# Reading a minibinder's interface with CcmA, change by change

A lone phenylalanine supplies the only aromatic side chain in this binding site, a stretch of strands and loops rich in methionine and glycine. The target is a Bacteroidota protein annotated as integral membrane protein CcmA, involved in cell shape determination, and the binder is a 67-residue minibinder. All structures and outcomes here are computed predictions that no measurement has verified.

Target sequence: MFQNKKEKKELEALTNSSTIVAKGTVLEGNIETFGNIRIEGKVIGNIKSKSKVVLSESCVVEGNILAHTAEILGEVRGTIEIADVVVMKATALINGDLITNKMVMESGATFNGQCKMGATIKEIQIGEGERIKPIKQEKTA

Starting binder: SPSPVTIDAKGTLVMEGRNPTAAELLAAMREYYRRQGITDPDEQDRRFRQLPSAFGPNFFELLREAQ

The two are predicted to dock like this:
């Protein structure tokens, strides 16, 4: 009982945390986190989050993205897998495929690729390599 | 039987749950323009072709198949 309460609070703290790649930063490598990610610089590599990814207008991501939700205002070159909802704002430029349950594309957004709706993303696993399974409507036991 | 795709008054496209058929996508485009008072299919097609290629080749291929 007490152990479960403490574990819940620690998980909530991790998912409420934010990682920021600031404007003017170039990161070459992979990012994996339980928390939110905001990218304002350039990332060459893969991004994996159990939470939300925000790609600011100034961002460039060259690699694949796996997250629960996403808001995209910048440029992505690679495949985007989002378990729940992806919002492509008017300045978004996406060159690659999209796998998600819900897509919201504002007028002005550019998407060049194939879109697969309704794919099940089962679980996003953090810390054990780069294998990320799609999680859609995931239910914990 | 609701369509998985809608286009709101601001031109925001929402797609959920499954890929639409070409007919469903065409219907959403026609309804978007109809609500703006544009009911002529040739004018609707002209305006649609002038939109940014926000949806890529797959989207336009689906529209061509819907005729």
């Amino acid at each position: 009982m007490f152990q479960n309460k403490k574990e819940k609070k620690e998980l909530e703290a991790l998912t409420n945390s934010s990682t920021i790649v600031a404007k003017g930063t170039v990161l070459e490598g992979n990012i994996e986190t339980f928390g939110n990610i905001r990218i304002e610089g350039k990332v060459i590599g893969n991004i994996k989050s159990k939470s939300k990814v925000v790609l600011s207008e100034s961002c460039v991501v060259e690699g694949n993205i796996l997250a629960h939700t996403a808001e995209i205002l910048g440029e992505v070159r690679g495949t985007i897998e989002i378990a729940d909802v992806v919002v492509m704002k008017a300045t978004a430029l996406i060159n690659g495929d999209l796998i998600t349950n819900k897509m919201v594309m504002e007028s002005g957004a550019t998407f060049n690729g194939q879109c697969k709706m309704g794919a099940t993303i089962k679980e996003i696993q953090i810390g054990e390599g780069e294998r990320i399974k799609p999680i859609k409507q995931e239910k914990t036991a | 039987s609701p369509s998985p795709v809608t286009i709101d008054a601001k031109g925001t496209l929402v797609m959920e749950g499954r890929n639409p058929t070409a007919a469903e996508l065409l219907a959403a485009m026609r309804e978007y323009y109809r609500r703006q008072g544009i009911t002529d299919p040739d004018e609707q097609d002209r305006r649609f072709r002038q939109l940014p290629s926000a949806f890529g080749p797959n989207f336009f291929e689906l529209l061509r198949e819907a005729q």

At the start, the binder's second strand pairs with the target: L13, M15 and the following loop's G17 form backbone hydrogen bonds with target M105, M103 and N101, respectively. Binder N19 reaches target C115 and M117, while A54 and G56, in the binder's third helix, bond to the backbone of the phenylalanine, F111.

Each candidate is made from, and compared with, the best design so far, called the reference. Changes are always to the binder.

## N to K at position 19 and A to Y at position 54

Judged against the reference, the candidate with K19 and Y54 has a far looser predicted hold on the target. Beforehand, N19 hydrogen-bonds to the backbone of target C115 and M117, and A54 to that of F111. Afterwards, the binder cannot be placed reliably, so there are no new contacts to read. Larger side chains may crowd these close approaches, but neither change can be blamed alone. Both are dropped.

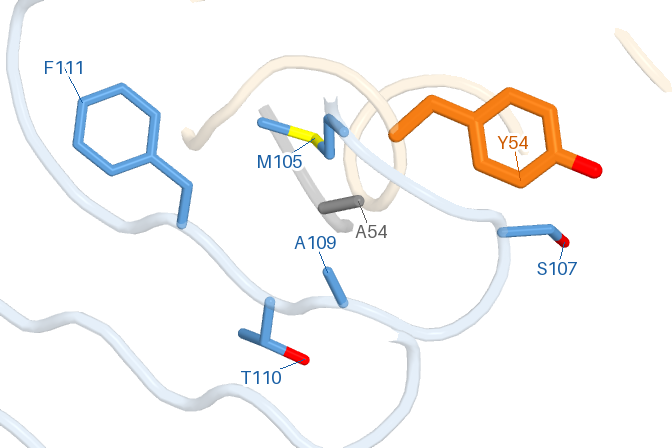
A to Y at position 54, laid onto the earlier pose, with the old side chain gray, the new one orange and target M105, S107, A109, T110 and F111 blue. Throughout, dashed lines are the polar contacts of just the one model drawn; the text counts only contacts that most of the models share.

## V to I at position 14

Benchmarked against the reference, the I14 candidate ranks about equally for predicted binding. Both side chains are beta-branched, which suits a strand, and both rest against target V104. Binder F55 loses contact with target M105 at no evident cost. V14 stays.

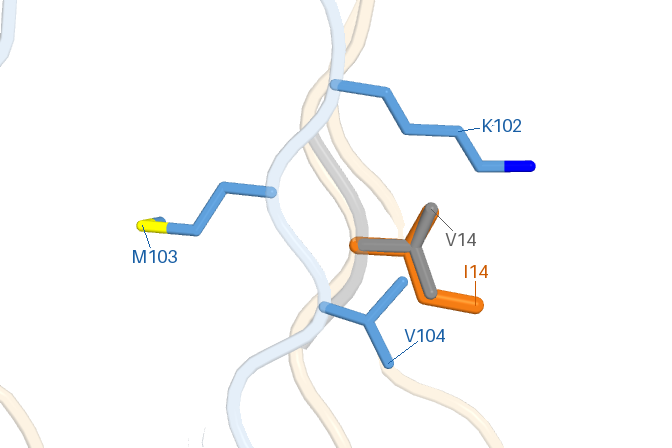
V to I at position 14, with target K102, M103 and V104.

## S to N at position 53

If the binder takes on N53, its engagement with the target will likely be preserved. In this loop, serine grazes target T110, and asparagine also brushes G108 and A109. Such glancing contact seems to add little, and S53 remains.

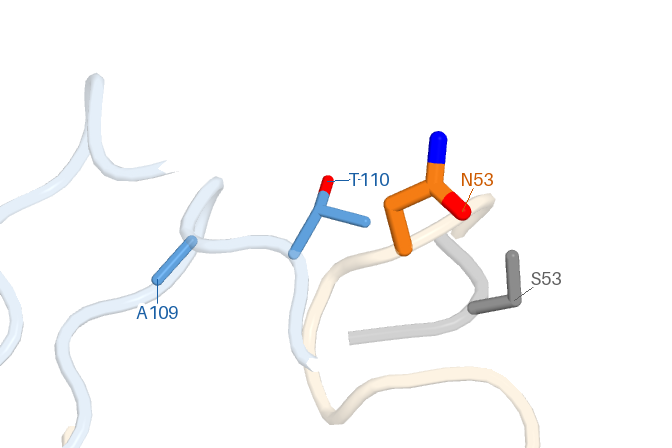
S to N at position 53, with target A109 and T110.

## G to D at position 56

Swapped into the reference, D56 leaves predicted binding about the same. Glycine's backbone bond with target F111 gives way to packing against that residue and a hydrogen bond to the backbone of target N112. The gain plausibly offsets the loss, and G56 is kept.

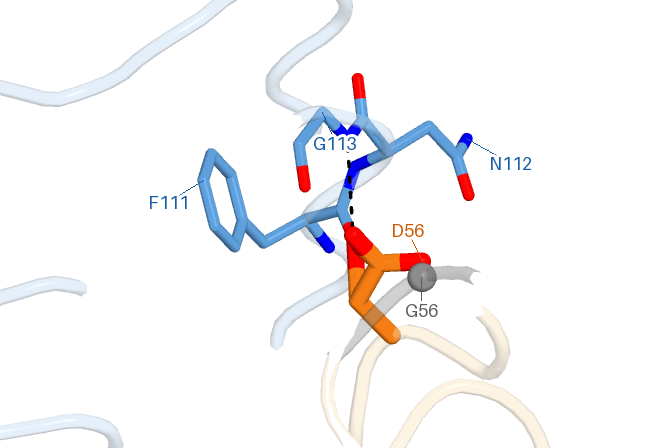
G to D at position 56, with target F111, N112 and G113.

## E to Q at position 65

Here's my read on Q65: probably a gain in affinity, as modelled. Glutamate at this third-helix position has no lasting partner, whereas glutamine hydrogen-bonds to the backbone of target G113 and lies against Q114. An amide can donate a hydrogen bond to a backbone carbonyl, which a charged carboxylate cannot, and that may be the difference.

The pose also shifts. Binder N58 replaces F55 against target M105 and bonds to the backbone of A109 and F111, so some benefit may arise away from the changed residue. Q65 is carried forward.

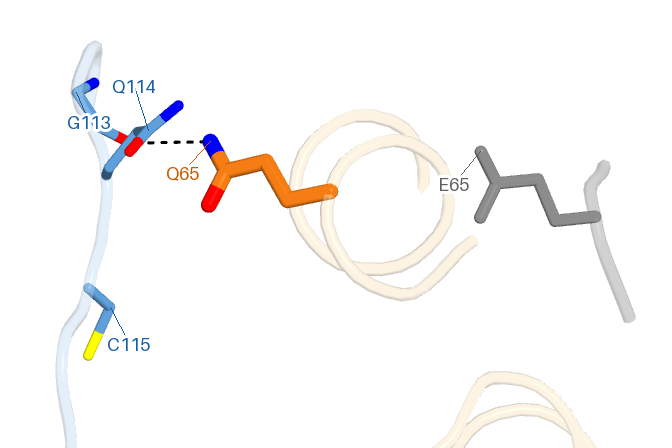
E to Q at position 65, with the old binder laid onto the new pose beside target G113, Q114 and C115.

## V to I at position 14, alongside Q65

The status of I14 in this setting is that predicted affinity is retained. Like valine, isoleucine sits against target V104, and its extra carbon appears no more useful in the shifted pose. The reference keeps V14.

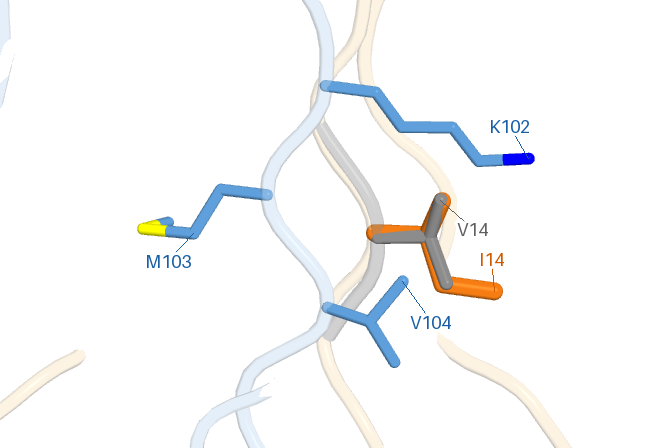
V to I at position 14, beside target K102, M103 and V104.

## N to T at position 19

Judged against the reference, the T19 candidate's modelled hold is looser. Asparagine bonds to the backbone of target C115 and M117 while also nestling against M117. Threonine keeps only the hydrogen bond to M117, probably because its shorter side chain cannot span the same groups as an amide. N19 stays.

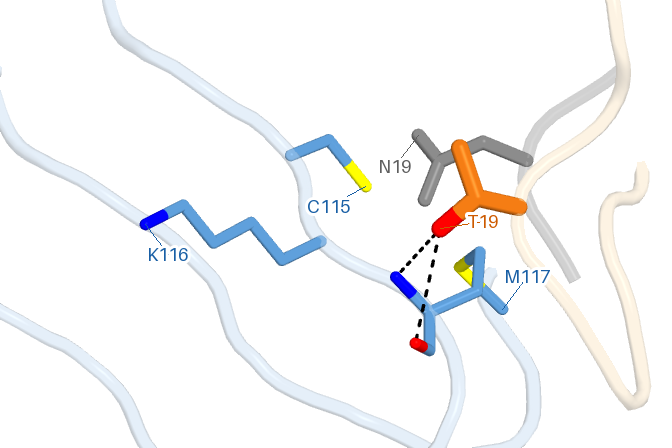
N to T at position 19, with target C115, K116 and M117.

## R to A at position 18

Set beside the reference, the A18 candidate ranks about level for computed binding. Either residue only skims target M117 and G118, so the long, charged side chain seems dispensable, even next door to the sensitive N19. With nothing gained, R18 remains.

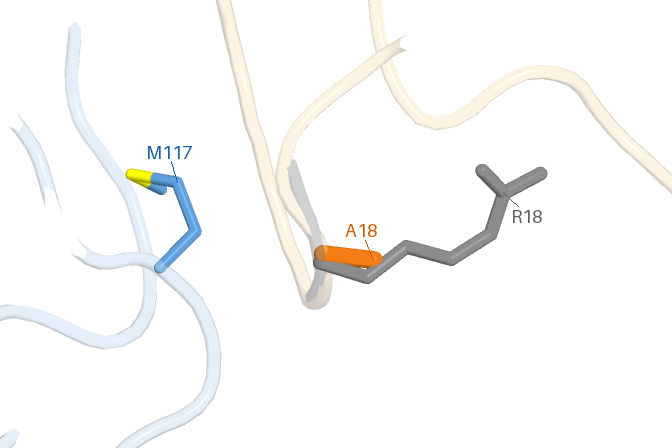
R to A at position 18, with target M117.

## Q to R at position 65

If the binder takes on R65, its engagement is expected to be impaired. Arginine loses glutamine's contacts with target G113 and Q114 and finds no stable replacement. The pose shifts, binder N58 lets go of target M105, A109 and F111, and binder F55 returns to M105.

Arginine can donate hydrogen bonds too, so donation alone is apparently insufficient. With glutamate also faring worse, the position seems to suit a neutral amide of glutamine's size. Q65 is kept.

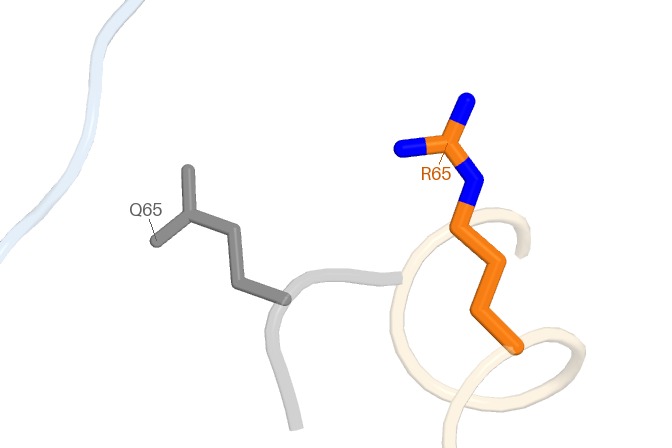
Q to R at position 65, with the old binder laid onto the new pose and no target residue near enough to draw.

## N to K at position 58

Swapped into the reference, K58 impairs predicted binding. Asparagine leans on target M105 and bonds to the backbone of A109 and F111, while lysine settles on nothing. Binder Q65 also loses its packing against target Q114, suggesting that these two helix positions support each other. N58 stays.

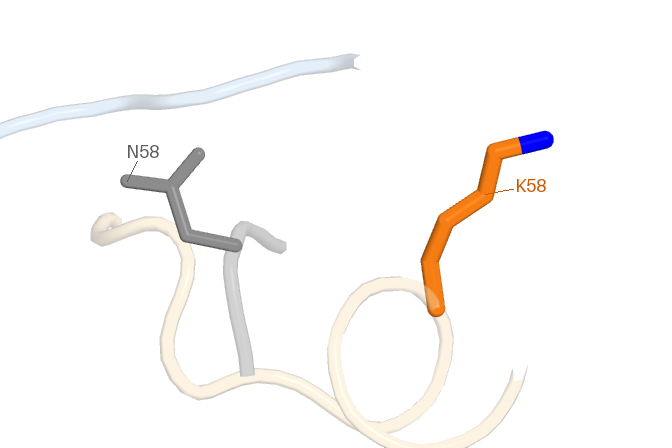
N to K at position 58, with the old binder laid onto the new pose and no target residue within drawing range.

## P to R at position 57 and E to N at position 61

My read on R57 with N61 is a probable gain in predicted affinity. Neither original residue touches the target consistently. Now R57 hydrogen-bonds to target T110, N61 lightly meets F111 and N112, and binder Q65 moves its hydrogen bond from the backbone of target G113 to that of C115.

The new bond, the removal of a negative charge or a reseated helix could each help, and this candidate cannot separate them. Both changes enter the reference.

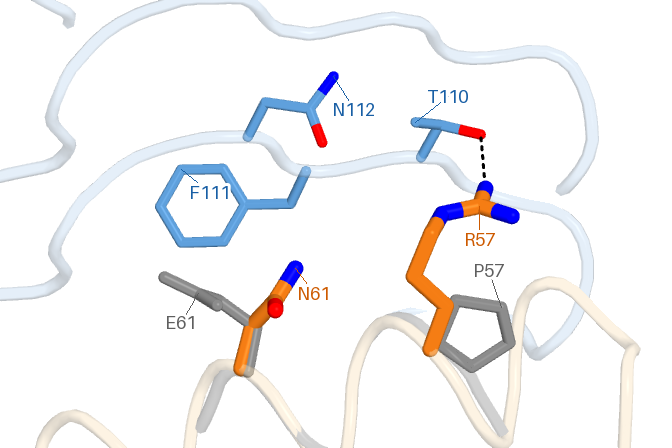
P to R at position 57 and E to N at position 61, with target T110, F111 and N112.

## F to M at position 55

With M55, computed affinity is retained from the reference. F55 by now lies against target S107 and shares a backbone hydrogen bond with it. Methionine only grazes S107, and binder R57 loses its bond to target T110. The contacts do not explain why these losses cost so little. F55 remains.

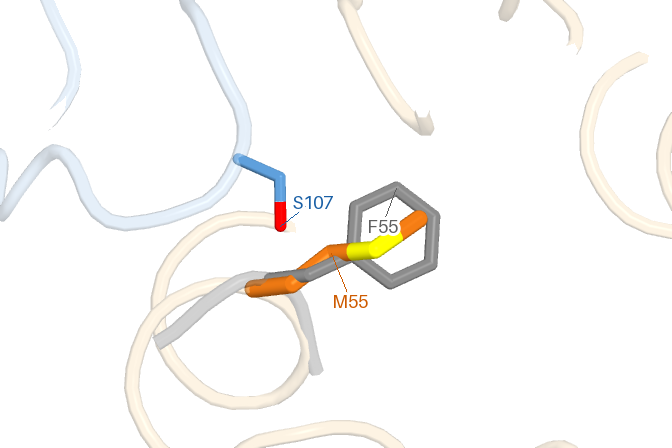
F to M at position 55, with target S107.

## L to Y at position 63

Judged against the reference, the Y63 candidate's predicted hold is neither firmer nor looser. Neither side chain makes sustained contact from this helix position. Binder Q65 regains a bond to the backbone of target G113 without evident benefit, and L63 stays.

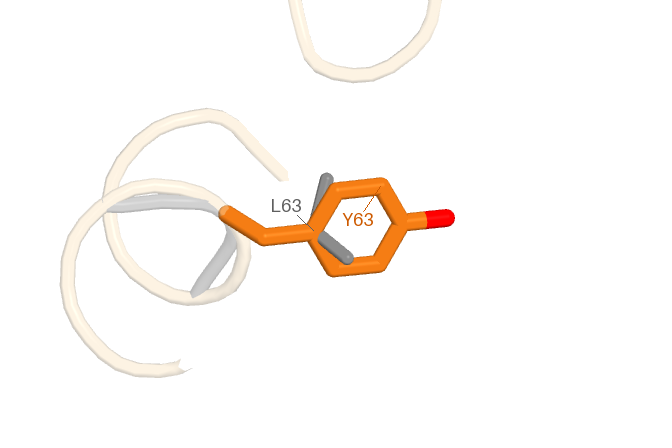
L to Y at position 63, with no target residue close enough to show.

## A to P at position 54

Benchmarked against the reference, the P54 candidate ranks higher for predicted binding. In the current pose alanine rests on target G108, and proline extends that contact across A109 and T110. Proline often disrupts the middle of a helix but is well tolerated at its start, as here. Its ring may fit against these small target residues while stiffening the binder's backbone.

The gain comes despite the loss of binder R57's bond to target T110, another sign that this bond is dispensable. P54 is carried forward.

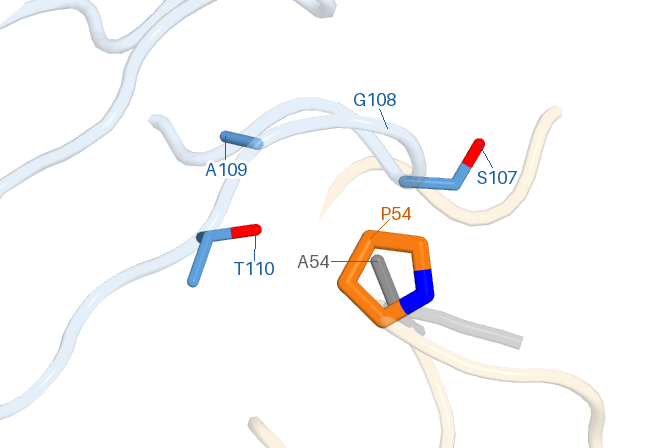
A to P at position 54, with target S107, G108, A109 and T110.

## V to A at position 14 and E to K at position 16

If the binder takes on A14 and K16, its engagement is predicted to be severely impaired. Alanine scarcely reaches target M103 and V104, where valine packs against V104. K16 still lies against target K102, but glutamate's salt bridge is replaced by neighbouring positive charges. Lost hydrophobic contact and repulsion are both plausible causes, in unknown proportions. Neither change is kept.

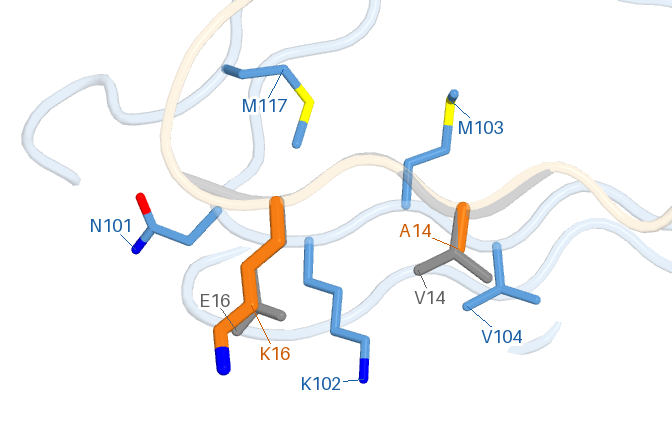
V to A at position 14 and E to K at position 16, with target N101, K102, M103, V104 and M117.

## M to L at position 15 and P to T at position 54

Swapped into the reference together, L15 and T54 weaken modelled binding. Leucine preserves methionine's backbone bond with target M103 and its packing against M103 and M117, while binder V14 gains contact with target K102. Threonine keeps only G108 among proline's target partners, and binder F55 loses its packing against target S107.

The visible losses cluster around position 54, although a cost from leucine cannot be excluded. M15 and P54 remain.

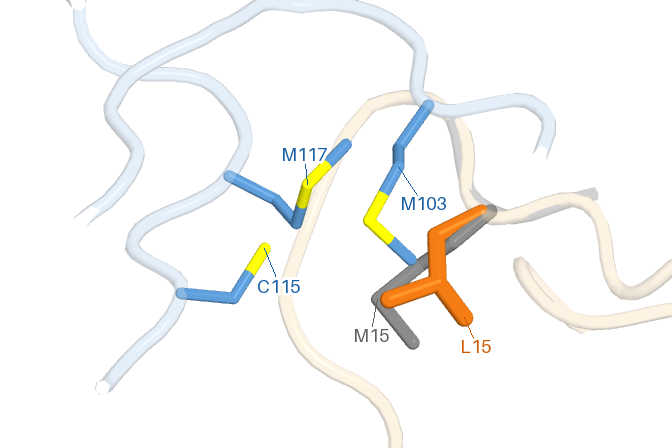
M to L at position 15, with target M103, C115 and M117.

## The resulting design

The best design overall carries A to P at position 54, P to R at position 57, E to N at position 61 and E to Q at position 65. It ranks far above the start for predicted binding, and its interface is modelled with confidence.

Final binder: SPSPVTIDAKGTLVMEGRNPTAAELLAAMREYYRRQGITDPDEQDRRFRQLPSPFGRNFFNLLRQAQ

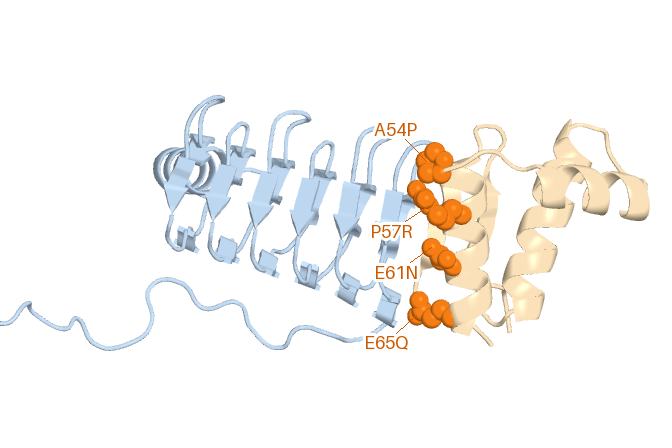
The whole final complex, with the target pale blue, the binder pale orange and side chains that differ from the start as orange spheres.

## What this target wants from a binder

The predictions favor a binder strand paired with the target backbone from N101 to M105. Along it, they favor valine or isoleucine at position 14 against target V104 and glutamate at 16 opposite target K102, with methionine at 15 lying against target M103 and M117.

Elsewhere they favor neutral amides that reach the target's backbone: binder N19 for C115 and M117, N58 for A109 and F111, and Q65 for G113 or C115. Proline suits position 54, against target G108 to T110. Binder R57 and N61 are supported only as a pair, while positions 18, 53, 55, 56 and 63 tolerate the substitutions tried.

The predictions argue against threonine at 19, lysine at 58 and either charged residue tried at 65. On the less certain evidence of paired changes, they also disfavor lysine at 19 with tyrosine at 54, leucine at 15 with threonine at 54, and shrinking position 14 while reversing the charge at 16.